# An antibody Fv against the flagellar protein FlbD

The target was FlbD, a small flagellar protein from Bacillota. The starting Fv was modelled against a site made mainly of strands near its N-terminus, where exposed backbone, hydrophobic side chains and basic residues lay close together.

Target sequence: MIYVTRLNGKVFALNCDLIETMEETPDTVITLTGGNKFVVSESIKVLIERIIEFRRNCQQFPMIEE

Starting design: VH: EVQLVESGGGLVQPGGSLRLSCAASGFSVYNYFMHWVRQAPGKGLEWVAEFFSYLDVTYYADSVKGRFTISADTSKNTAYLQMNSLRAEDTAVYYCARGEPQLVGGVIYMDMGYWGQGTLVTVSS VL: DIQMTQSPSSLSASVGDRVTITCRASQSVDNELAWYQQKPGKAPKLLIYSATYLQSGVPSRFSGSRSGTDFTLTISSLQPEDFATYYCQQSYSTQDTFGQGTKVEIK

Predicted starting complex, target first:
Amino acid sequence: MIYVTRLNGKVFALNCDLIETMEETPDTVITLTGGNKFVVSESIKVLIERIIEFRRNCQQFPMIEE
Amino acid sequence: EVQLVESGGGLVQPGGSLRLSCAASGFSVYNYFMHWVRQAPGKGLEWVAEFFSYLDVTYYADSVKGRFTISADTSKNTAYLQMNSLRAEDTAVYYCARGEPQLVGGVIYMDMGYWGQGTLVTVSS
Amino acid sequence: DIQMTQSPSSLSASVGDRVTITCRASQSVDNELAWYQQKPGKAPKLLIYSATYLQSGVPSRFSGSRSGTDFTLTISSLQPEDFATYYCQQSYSTQDTFGQGTKVEIK
């Protein structure tokens, strides 16, 4: 899961394994498998970094409650 | 056995301050959206604030911006609502609530699945 | 700010009746719509999330539906424990706005 931000400033979470495409026009449009679309304020570069970080954590033990 | 227990309600004069606490058990407050929701006597629900400690994200209702501060202390597993410049219209039962993650169609929904019992705040001269 | 308008404000019904409550958003909230039940002196209880999904432990006589910005909570056969006030809430914006509530009373 990665957290993303709507243009109105609301944070929500997406299952990044379901992301099919991302396109900047000029805001980032995320298309999920099945065709649902989300417009987010993060750049594709930032989203890729979040996806990489999430996948790195899945290959390690998850963070436990602090 | 998720539990939320609010405390700190009471009688306070207009212009005064009060801090509400929400003691949590069965989960870490760090990992969930925590909310405050209020209900004036005989009235409907009004969302007040939410905080997500993991991302350090806060949102406030316009009616309380600049007067109320939501926070959490993860070492005490407790959420707080600091209420300043109190007005008569802030008189309400204040509920603490936790988001409950639900995965639907690649989105996580975090609607309030767990609630405390509420604590009464009365702002009166 | 997104306003949520519920109708009716109150209704009277008998046990066994089909009850329908509507909630209209002032703009699109996608599927970020929840329904809550509240009984007097108690905290609210989550019934429906994501417009149409039943929360665990909620009886199947409750259902939610969406048509654009219009959302509906339906109770297919009203039971004695269903006499309560019902609220919709959007969480699409940074203002998690509730509707004004619908009180369901015994006829």
């Amino acid at each position: 899961m990665i957290y993303v931000t709507r243009l109105n400033g609301k944070v929500f979470a997406l299952n990044c394994d379901l992301i099919e495409t991302m396109e900047e026009t000029p805001d980032t449009v995320i298309t999920l498998t099945g065709g649902n679309k989300f417009v987010v304020s993060e750049s594709i570069k930032v989203l890729i970094e979040r996806i990489i970080e999430f996948r790195r954590n899945c290959q390690q033990f998850p963070m436990i409650e602090e | 056995e998720v539990q939320l227990v609010e405390s700190g309600g009471g009688l306070v004069q207009p212009g005064g301050s009060l801090r509400l606490s929400c003691a949590a058990s069965g989960f870490s407050v760090y990992n969930y959206f925590m909310h405050w929701v209020r209900q004036a006597p005989g009235k409907g629900l009004e969302w007040v604030a939410e905080f997500f400690s993991y991302l350090d994200v806060t949102y406030y209702a316009d009616s309380v911006k600049g007067r109320f501060t939501i926070s959490a202390d993860t070492s005490k597993n407790t959420a707080y609502l600091q209420m300043n410049s109190l007005r008569a219209e802030d008189t309400a039962v204040y509920y603490c609530a936790r988001g409950e993650p639900q995965l639907v169609g690649g989105v996580i929904y975090m609607d309030m699945g767990y609630w405390g019992q509420g604590t009464l705040v009365t702002v009166s001269s | 700010d997104i306003q949520m308008t519920q109708s009716p404000s109150s209704l009277s019904a008998s046990v066994g009746d089909r009850v329908t409550i509507t909630c209209r958003a002032s703009q699109s909230v996608d599927n970020e719509l929840a329904w809550y039940q509240q009984k007097p002196g108690k905290a609210p209880k989550l019934l429906i999330y994501s417009a149409t999904y039943l929360q665990s432990g909620v009886p199947s006589r409750f259902s939610g539906s969406r048509s654009g910005t219009d959302f509906t909570l339906t109770i297919s056969s009203l039971q004695p424990e269903d006499f309560a006030t019902y609220y919709c809430q959007q969480s699409y914006s940074t203002q998690d706005t509730f509707g004004q509530g619908t009180k369901v009373e015994i006829k």

Numbering is sequential along each chain and follows no antibody scheme. Binder residues carry a VH or VL prefix, and residues without one belong to FlbD. All structures and effects described here came from computational predictions evaluated at the interface, and none was measured.

In the starting model, CDR-H2 covered Y3 and V11, while CDR-H3 made backbone hydrogen bonds with A13 and N15. CDR-L3 lay along N8, G9 and K10, and salt bridges reached both K10 and R6. Each mutant was built from the incumbent, the best design at that point, and compared with it.

## The K10 site and the VH periphery

The first mutant was VH E50R, which replaced a CDR-H2 glutamate that formed a salt bridge with K10. There was reason to expect that it made binding much weaker. No reliable bound arrangement emerged, so its contacts could not be read. Putting a long, positively charged side chain beside the lysine probably turned attraction into repulsion. The starting design remained the incumbent.

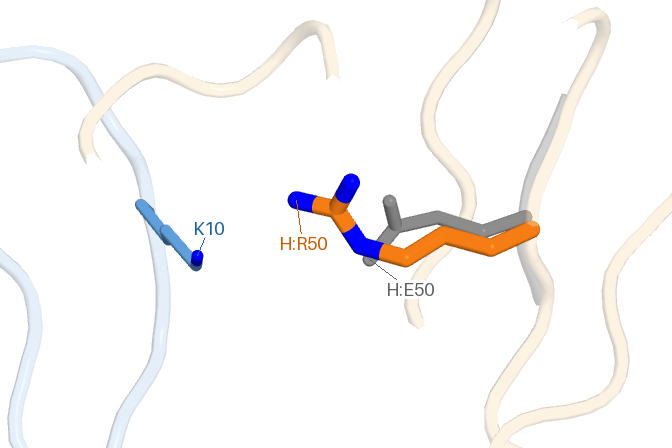
VH E50R near K10, with the old side chain in gray, the new one in orange and the target residue in blue. Dashes in these pictures mark polar contacts in a single prediction; the description keeps to bonds found in a majority of the models.

VH E100F replaced a CDR-H3 glutamate that had no consistent contact with the target. Following this substitution, predicted binding was essentially unaltered, and it was not kept. The phenylalanine found no lasting partner either. Nearby, VH L103 came to rest against I64, with no apparent benefit.

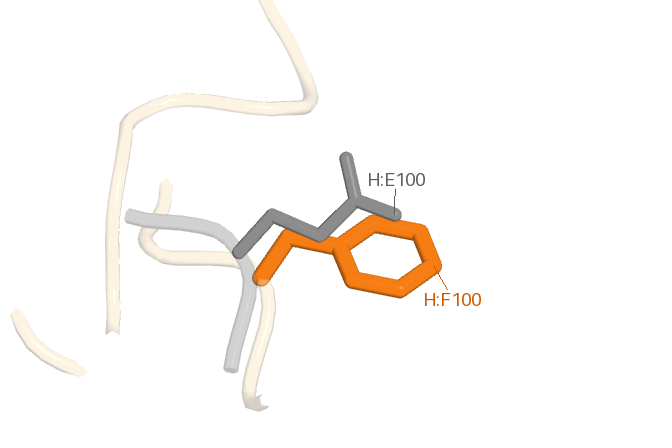
VH E100F, with no target residue close enough to be drawn.

VH S28K changed a CDR-H1 serine that did not engage FlbD. Incorporating it was predicted to leave affinity about the same. A lysine might have paired with the acidic C-terminal residues E65 and E66, but it formed no stable contact, and the incumbent stayed.

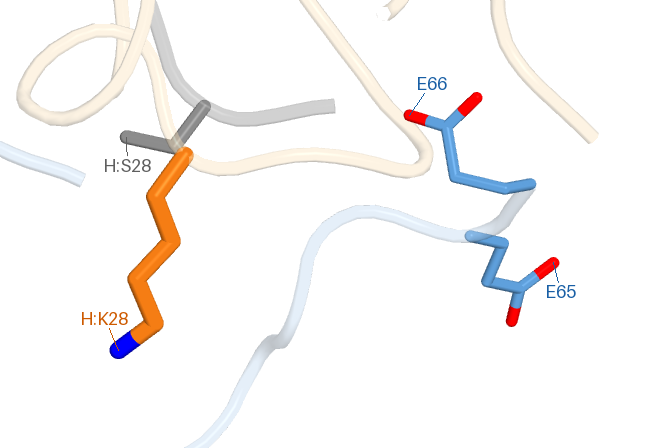
VH S28K, shown with E65 and E66.

VH S28L put a hydrophobic side chain in place of the same unengaged serine. This mutant and the incumbent were predicted to bind about equally well. Leucine also made no lasting contact, suggesting that the position lay outside the working interface, and it was not retained.

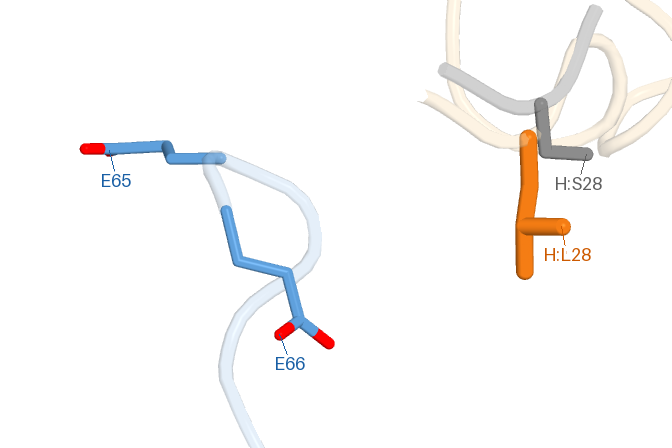
VH S28L, shown with E65 and E66.

Also in CDR-H1, VH Y30H exchanged a tyrosine that had no regular partner on the target. The model gave reason to expect neither stronger nor weaker binding. Histidine was equally uninvolved, so there was apparently little to lose or gain, and the tyrosine stayed.

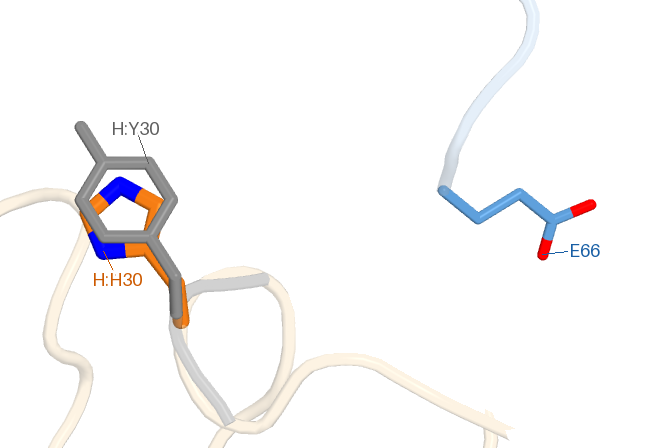
VH Y30H, shown with E66.

## Charge around K10 and R6, and CDR-H3

VH E50Q took the charge off the glutamate that paired with K10 while preserving its size. Following this substitution, computed binding was about the same, and the incumbent stood. The glutamine only grazed K10. The salt bridge thus appeared dispensable, perhaps because VL D96 also paired with this lysine. Arginine's effect at this position therefore probably came from its positive charge or bulk more than from the missing bridge.

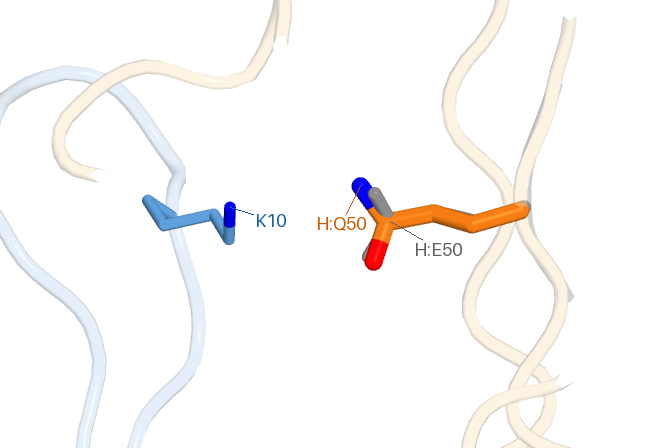
VH E50Q, shown with K10.

VL T94D replaced a CDR-L3 threonine that lay against G9 and K10. Incorporating it was predicted to reduce affinity sharply, and it was dropped. The complex could no longer be modelled with confidence. An acid beside a lysine can look attractive, but K10 already had two acidic partners. A third may have crowded like charges together while giving up the threonine's close fit.

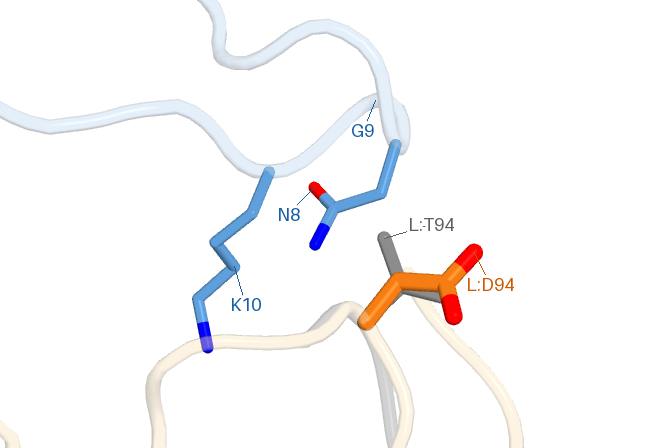
VL T94D, shown with N8, G9 and K10.

VL E32Q neutralized the CDR-L1 glutamate that formed a salt bridge with R6. Set against the incumbent, the mutant was expected to bind about the same, and it was not kept. Glutamine made only marginal contact with R6. This bridge, too, seemed to contribute little, as often happens when pairing two charges only just repays the cost of removing their water.

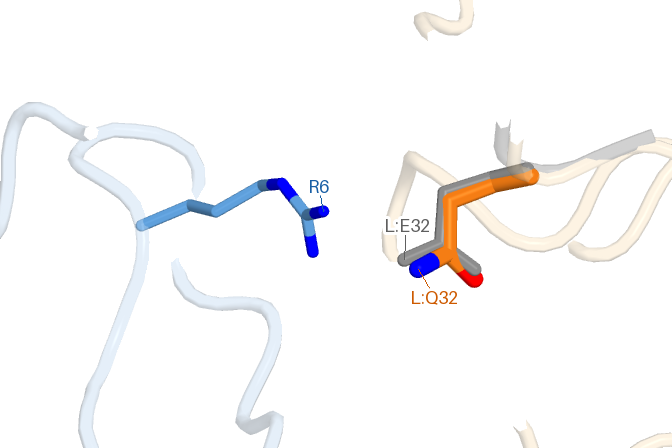
VL E32Q, shown with R6.

VH E100V returned to the unengaged CDR-H3 glutamate, this time with a small branched side chain. There was no reason to expect stronger or weaker binding from the prediction. Valine, like phenylalanine, made no persistent contact, which probably explains the tolerance. The incumbent was unchanged.

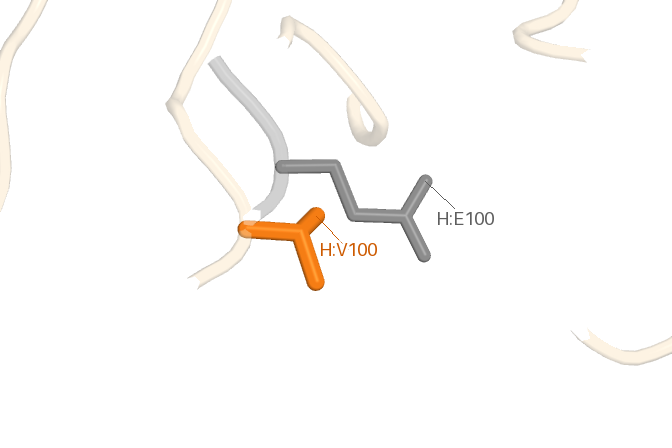
VH E100V, with no target residue near enough to appear.

## The CDR-H3 tip and CDR-L3

VH G106F added a large side chain to a CDR-H3 glycine whose backbone was hydrogen-bonded to that of N15. Following the substitution, predicted binding was reduced. The backbone bond survived, and the ring settled against L18, L32 and N36, so the contacts alone did not explain the loss. The loop may need a conformation that glycine adopts more easily than other residues. The glycine was retained.

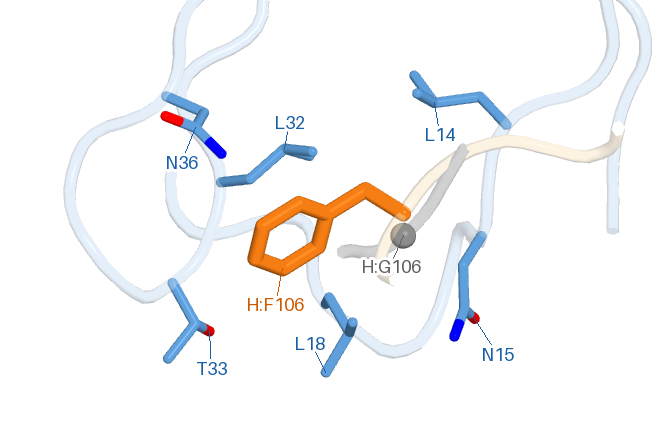
VH G106F, shown with L14, N15, L18, L32, T33 and N36.

The next mutant combined VH V107T, VL S91F and VL Y92S. Beforehand, VH V107 rested against F38 and VL S91 just brushed K10, while VL Y92 lay against R6 and hydrogen-bonded to N8 through its backbone. Incorporating all three was predicted to reduce affinity greatly, and the set was discarded. No dependable complex was obtained. A more polar residue beside F38, extra bulk near K10 and a missing ring beside R6 were all plausible causes, but they could not be separated.

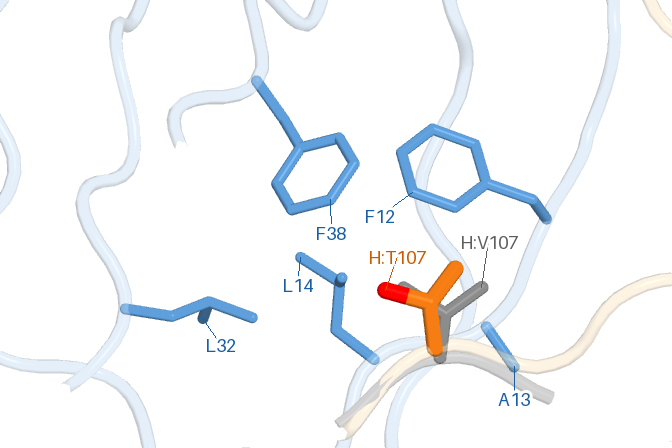
VH V107T from the triple mutant, shown with F12, A13, L14, L32 and F38.

VL Y92H changed only the tyrosine that contacted R6 and N8. Compared with the incumbent, this mutant was predicted to bind more weakly, and it was set aside. Histidine preserved both interactions, and VL D30 even gained a salt bridge with R6, so no lost contact accounted for the result. Tyrosine's larger, electron-rich ring may simply have been a better partner for arginine.

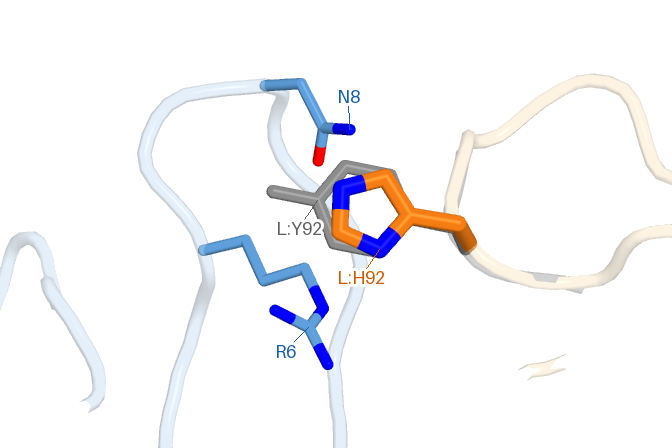
VL Y92H, shown with R6 and N8.

Another mutant combined VH V107A, VL D30N and VL D96E. The valine had contacted F38, VL D30 had lightly touched the same ring, and VL D96 had paired with K10. There was reason to expect weaker binding from the combination. The alanine contacted F12 and F38, the asparagine had no regular partner, and the glutamate kept the K10 bridge. The VH G105 backbone also gained a hydrogen bond to N36. These contacts offered no clear explanation, and no single substitution could be blamed. The starting design remained the incumbent.

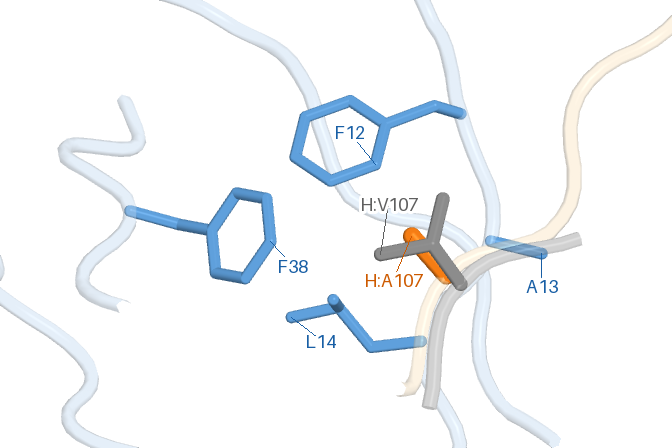
VH V107A from the triple mutant, shown with F12, A13, L14 and F38.

## CDR-L1, CDR-H2 and the middle of CDR-H3

VL E32W put a large aromatic residue in place of the glutamate paired with R6. Following this substitution, predicted binding was enhanced, and the mutant became the incumbent. The salt bridge was gone, but the tryptophan lay against F12, which VH V107 now contacted as well. Since glutamine here had changed little, the gain probably came from covering the hydrophobic ring of F12 and not from removing the charge.

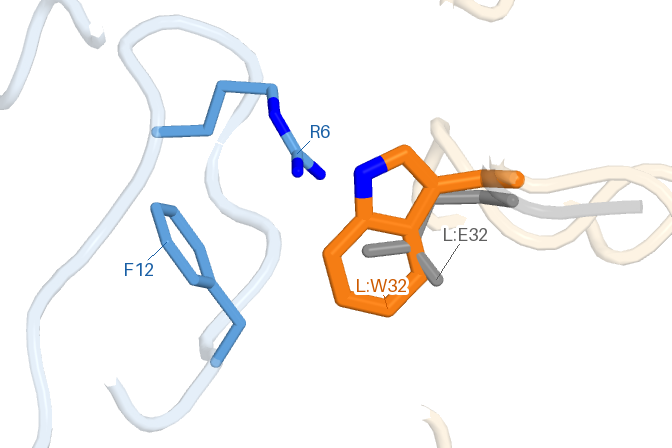
VL E32W, shown with R6 and F12.

On that background, VH P101Y replaced a CDR-H3 proline with no consistent target contact. Incorporating it was not expected to alter affinity appreciably, and it was left out. The tyrosine hydrogen-bonded to Y3, while VH V107 lost its contact with F12. The two effects may have offset each other.

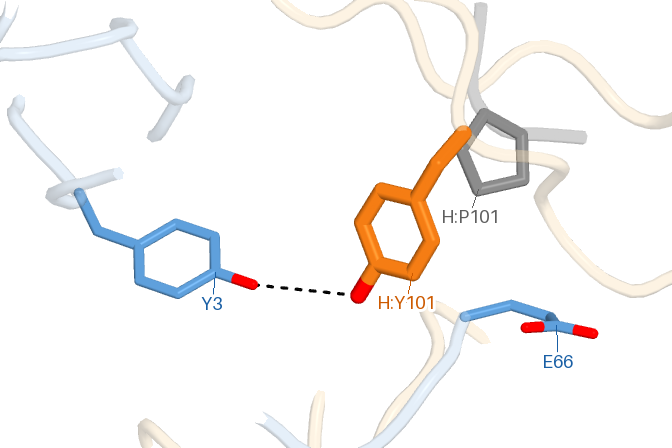
VH P101Y, shown with Y3 and E66.

VH L55W, VH E100F and VH Q102H were then introduced together. The CDR-H2 leucine had rested against Y3, whereas neither CDR-H3 residue had engaged the target. Against the incumbent, this mutant was predicted to bind more tightly, and all three substitutions were carried forward alongside VL E32W. The tryptophan spanned Y3, V11 and R50, and the VH G105 backbone gained a hydrogen bond to N36. VH F100 and VH H102 made no lasting contact. The broad indole ring was a plausible contributor, particularly as VH E100F alone had been neutral earlier, but VH L55W was never tested by itself.

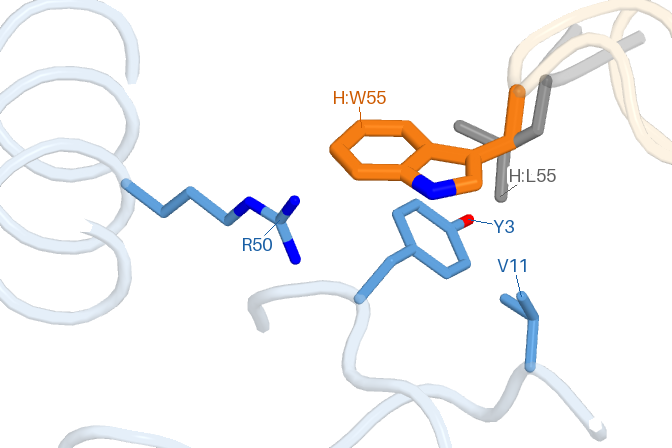
VH L55W from the triple mutant, shown with Y3, V11 and R50.

VH P101Y was tried again in the new incumbent, where the proline still had no stable partner. This time there was reason to expect weaker binding, and the proline stayed. The tyrosine only skimmed M63, I64 and E65, with no hydrogen bond to Y3. VH R98 gained a salt bridge with E65 and VH I108 reached I64, so the contacts did not readily explain the decline. Proline may have helped to shape the loop, a benefit that tyrosine could offset only when it reached Y3.

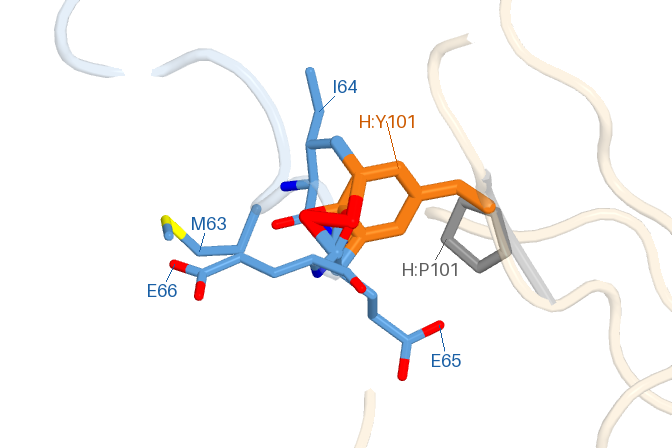
VH P101Y, shown with M63, I64, E65 and E66.

VH L103D replaced a CDR-H3 leucine that made only glancing contact with M1. Following this substitution, computed binding was enhanced, and the mutant became the incumbent. The aspartate hydrogen-bonded to N15, VH F100 came against E66, and VH I108 reached L14. Meanwhile, VH V107 lost contact with F12 and L14, and the bond from VH G105 to N36 disappeared. Trading an underused hydrophobic side chain for a polar partner of N15 probably helped, although the wider shift in contacts may also have mattered.

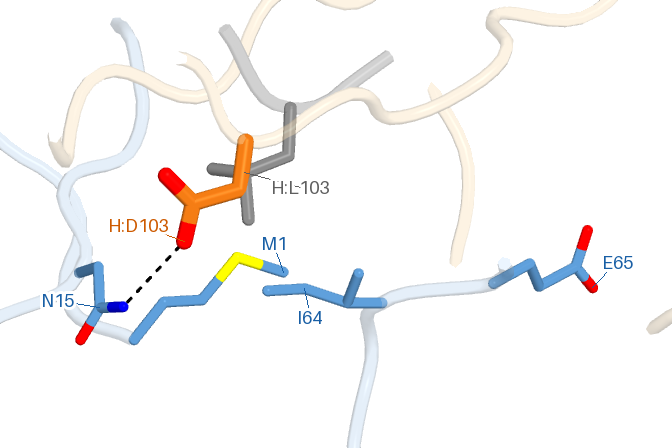
VH L103D, shown with M1, N15, I64 and E65.

## The whole interface

The best design overall carried VL E32W together with VH L55W, VH E100F, VH Q102H and VH L103D. It was predicted to bind far better than the starting Fv, and its interface was modelled with confidence.

Final design: VH: EVQLVESGGGLVQPGGSLRLSCAASGFSVYNYFMHWVRQAPGKGLEWVAEFFSYWDVTYYADSVKGRFTISADTSKNTAYLQMNSLRAEDTAVYYCARGFPHDVGGVIYMDMGYWGQGTLVTVSS VL: DIQMTQSPSSLSASVGDRVTITCRASQSVDNWLAWYQQKPGKAPKLLIYSATYLQSGVPSRFSGSRSGTDFTLTISSLQPEDFATYYCQQSYSTQDTFGQGTKVEIK

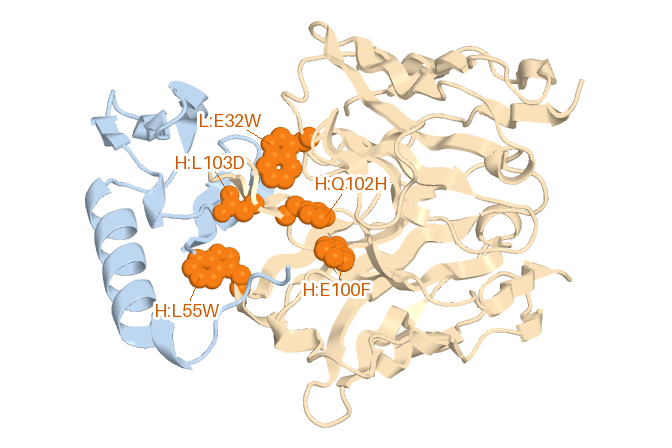
The final complex, with FlbD in pale blue, the Fv in pale orange and the side chains that differ from the start as orange spheres.

## What FlbD wants from a binder

The predictions favored a binder that followed the exposed backbone from G9 to N15. VH Y59 hydrogen-bonded to the backbone of G9 and V11, VH I108 to A13, and VH G106 to N15. Glycine was preferred to phenylalanine at VH 106, while the hydrophobic VH I108 also covered M1, A13 and L14. Aspartate at VH 103 gave N15 an additional polar partner.

Aromatic side chains suited both flanks. Tryptophan at VL 32 covered F12, and tyrosine at VL 92 was preferred to histidine beside R6. On the other side, VH F52, VH Y54 and VH W55 gathered around Y3, with VH V57 against V11, although the tryptophan was favored only as part of a combination.

Around K10, the models favored keeping the compact, uncharged VL T94, with VL D96 and an acidic or neutral residue at VH 50. They argued against arginine at VH 50, aspartate at VL 94 and tyrosine in place of VH P101. Both combinations that altered VH V107 were also disfavored, without showing that the valine itself was required.

Single substitutions at VH 28, VH 30 and VH 100 made little predicted difference, and the salt bridges from VH E50 and VL E32 could each be given up. Extra contacts alone were a poor guide: the predictions favored covering exposed hydrophobic surface and satisfying polar groups while leaving the loops' backbone pairing intact.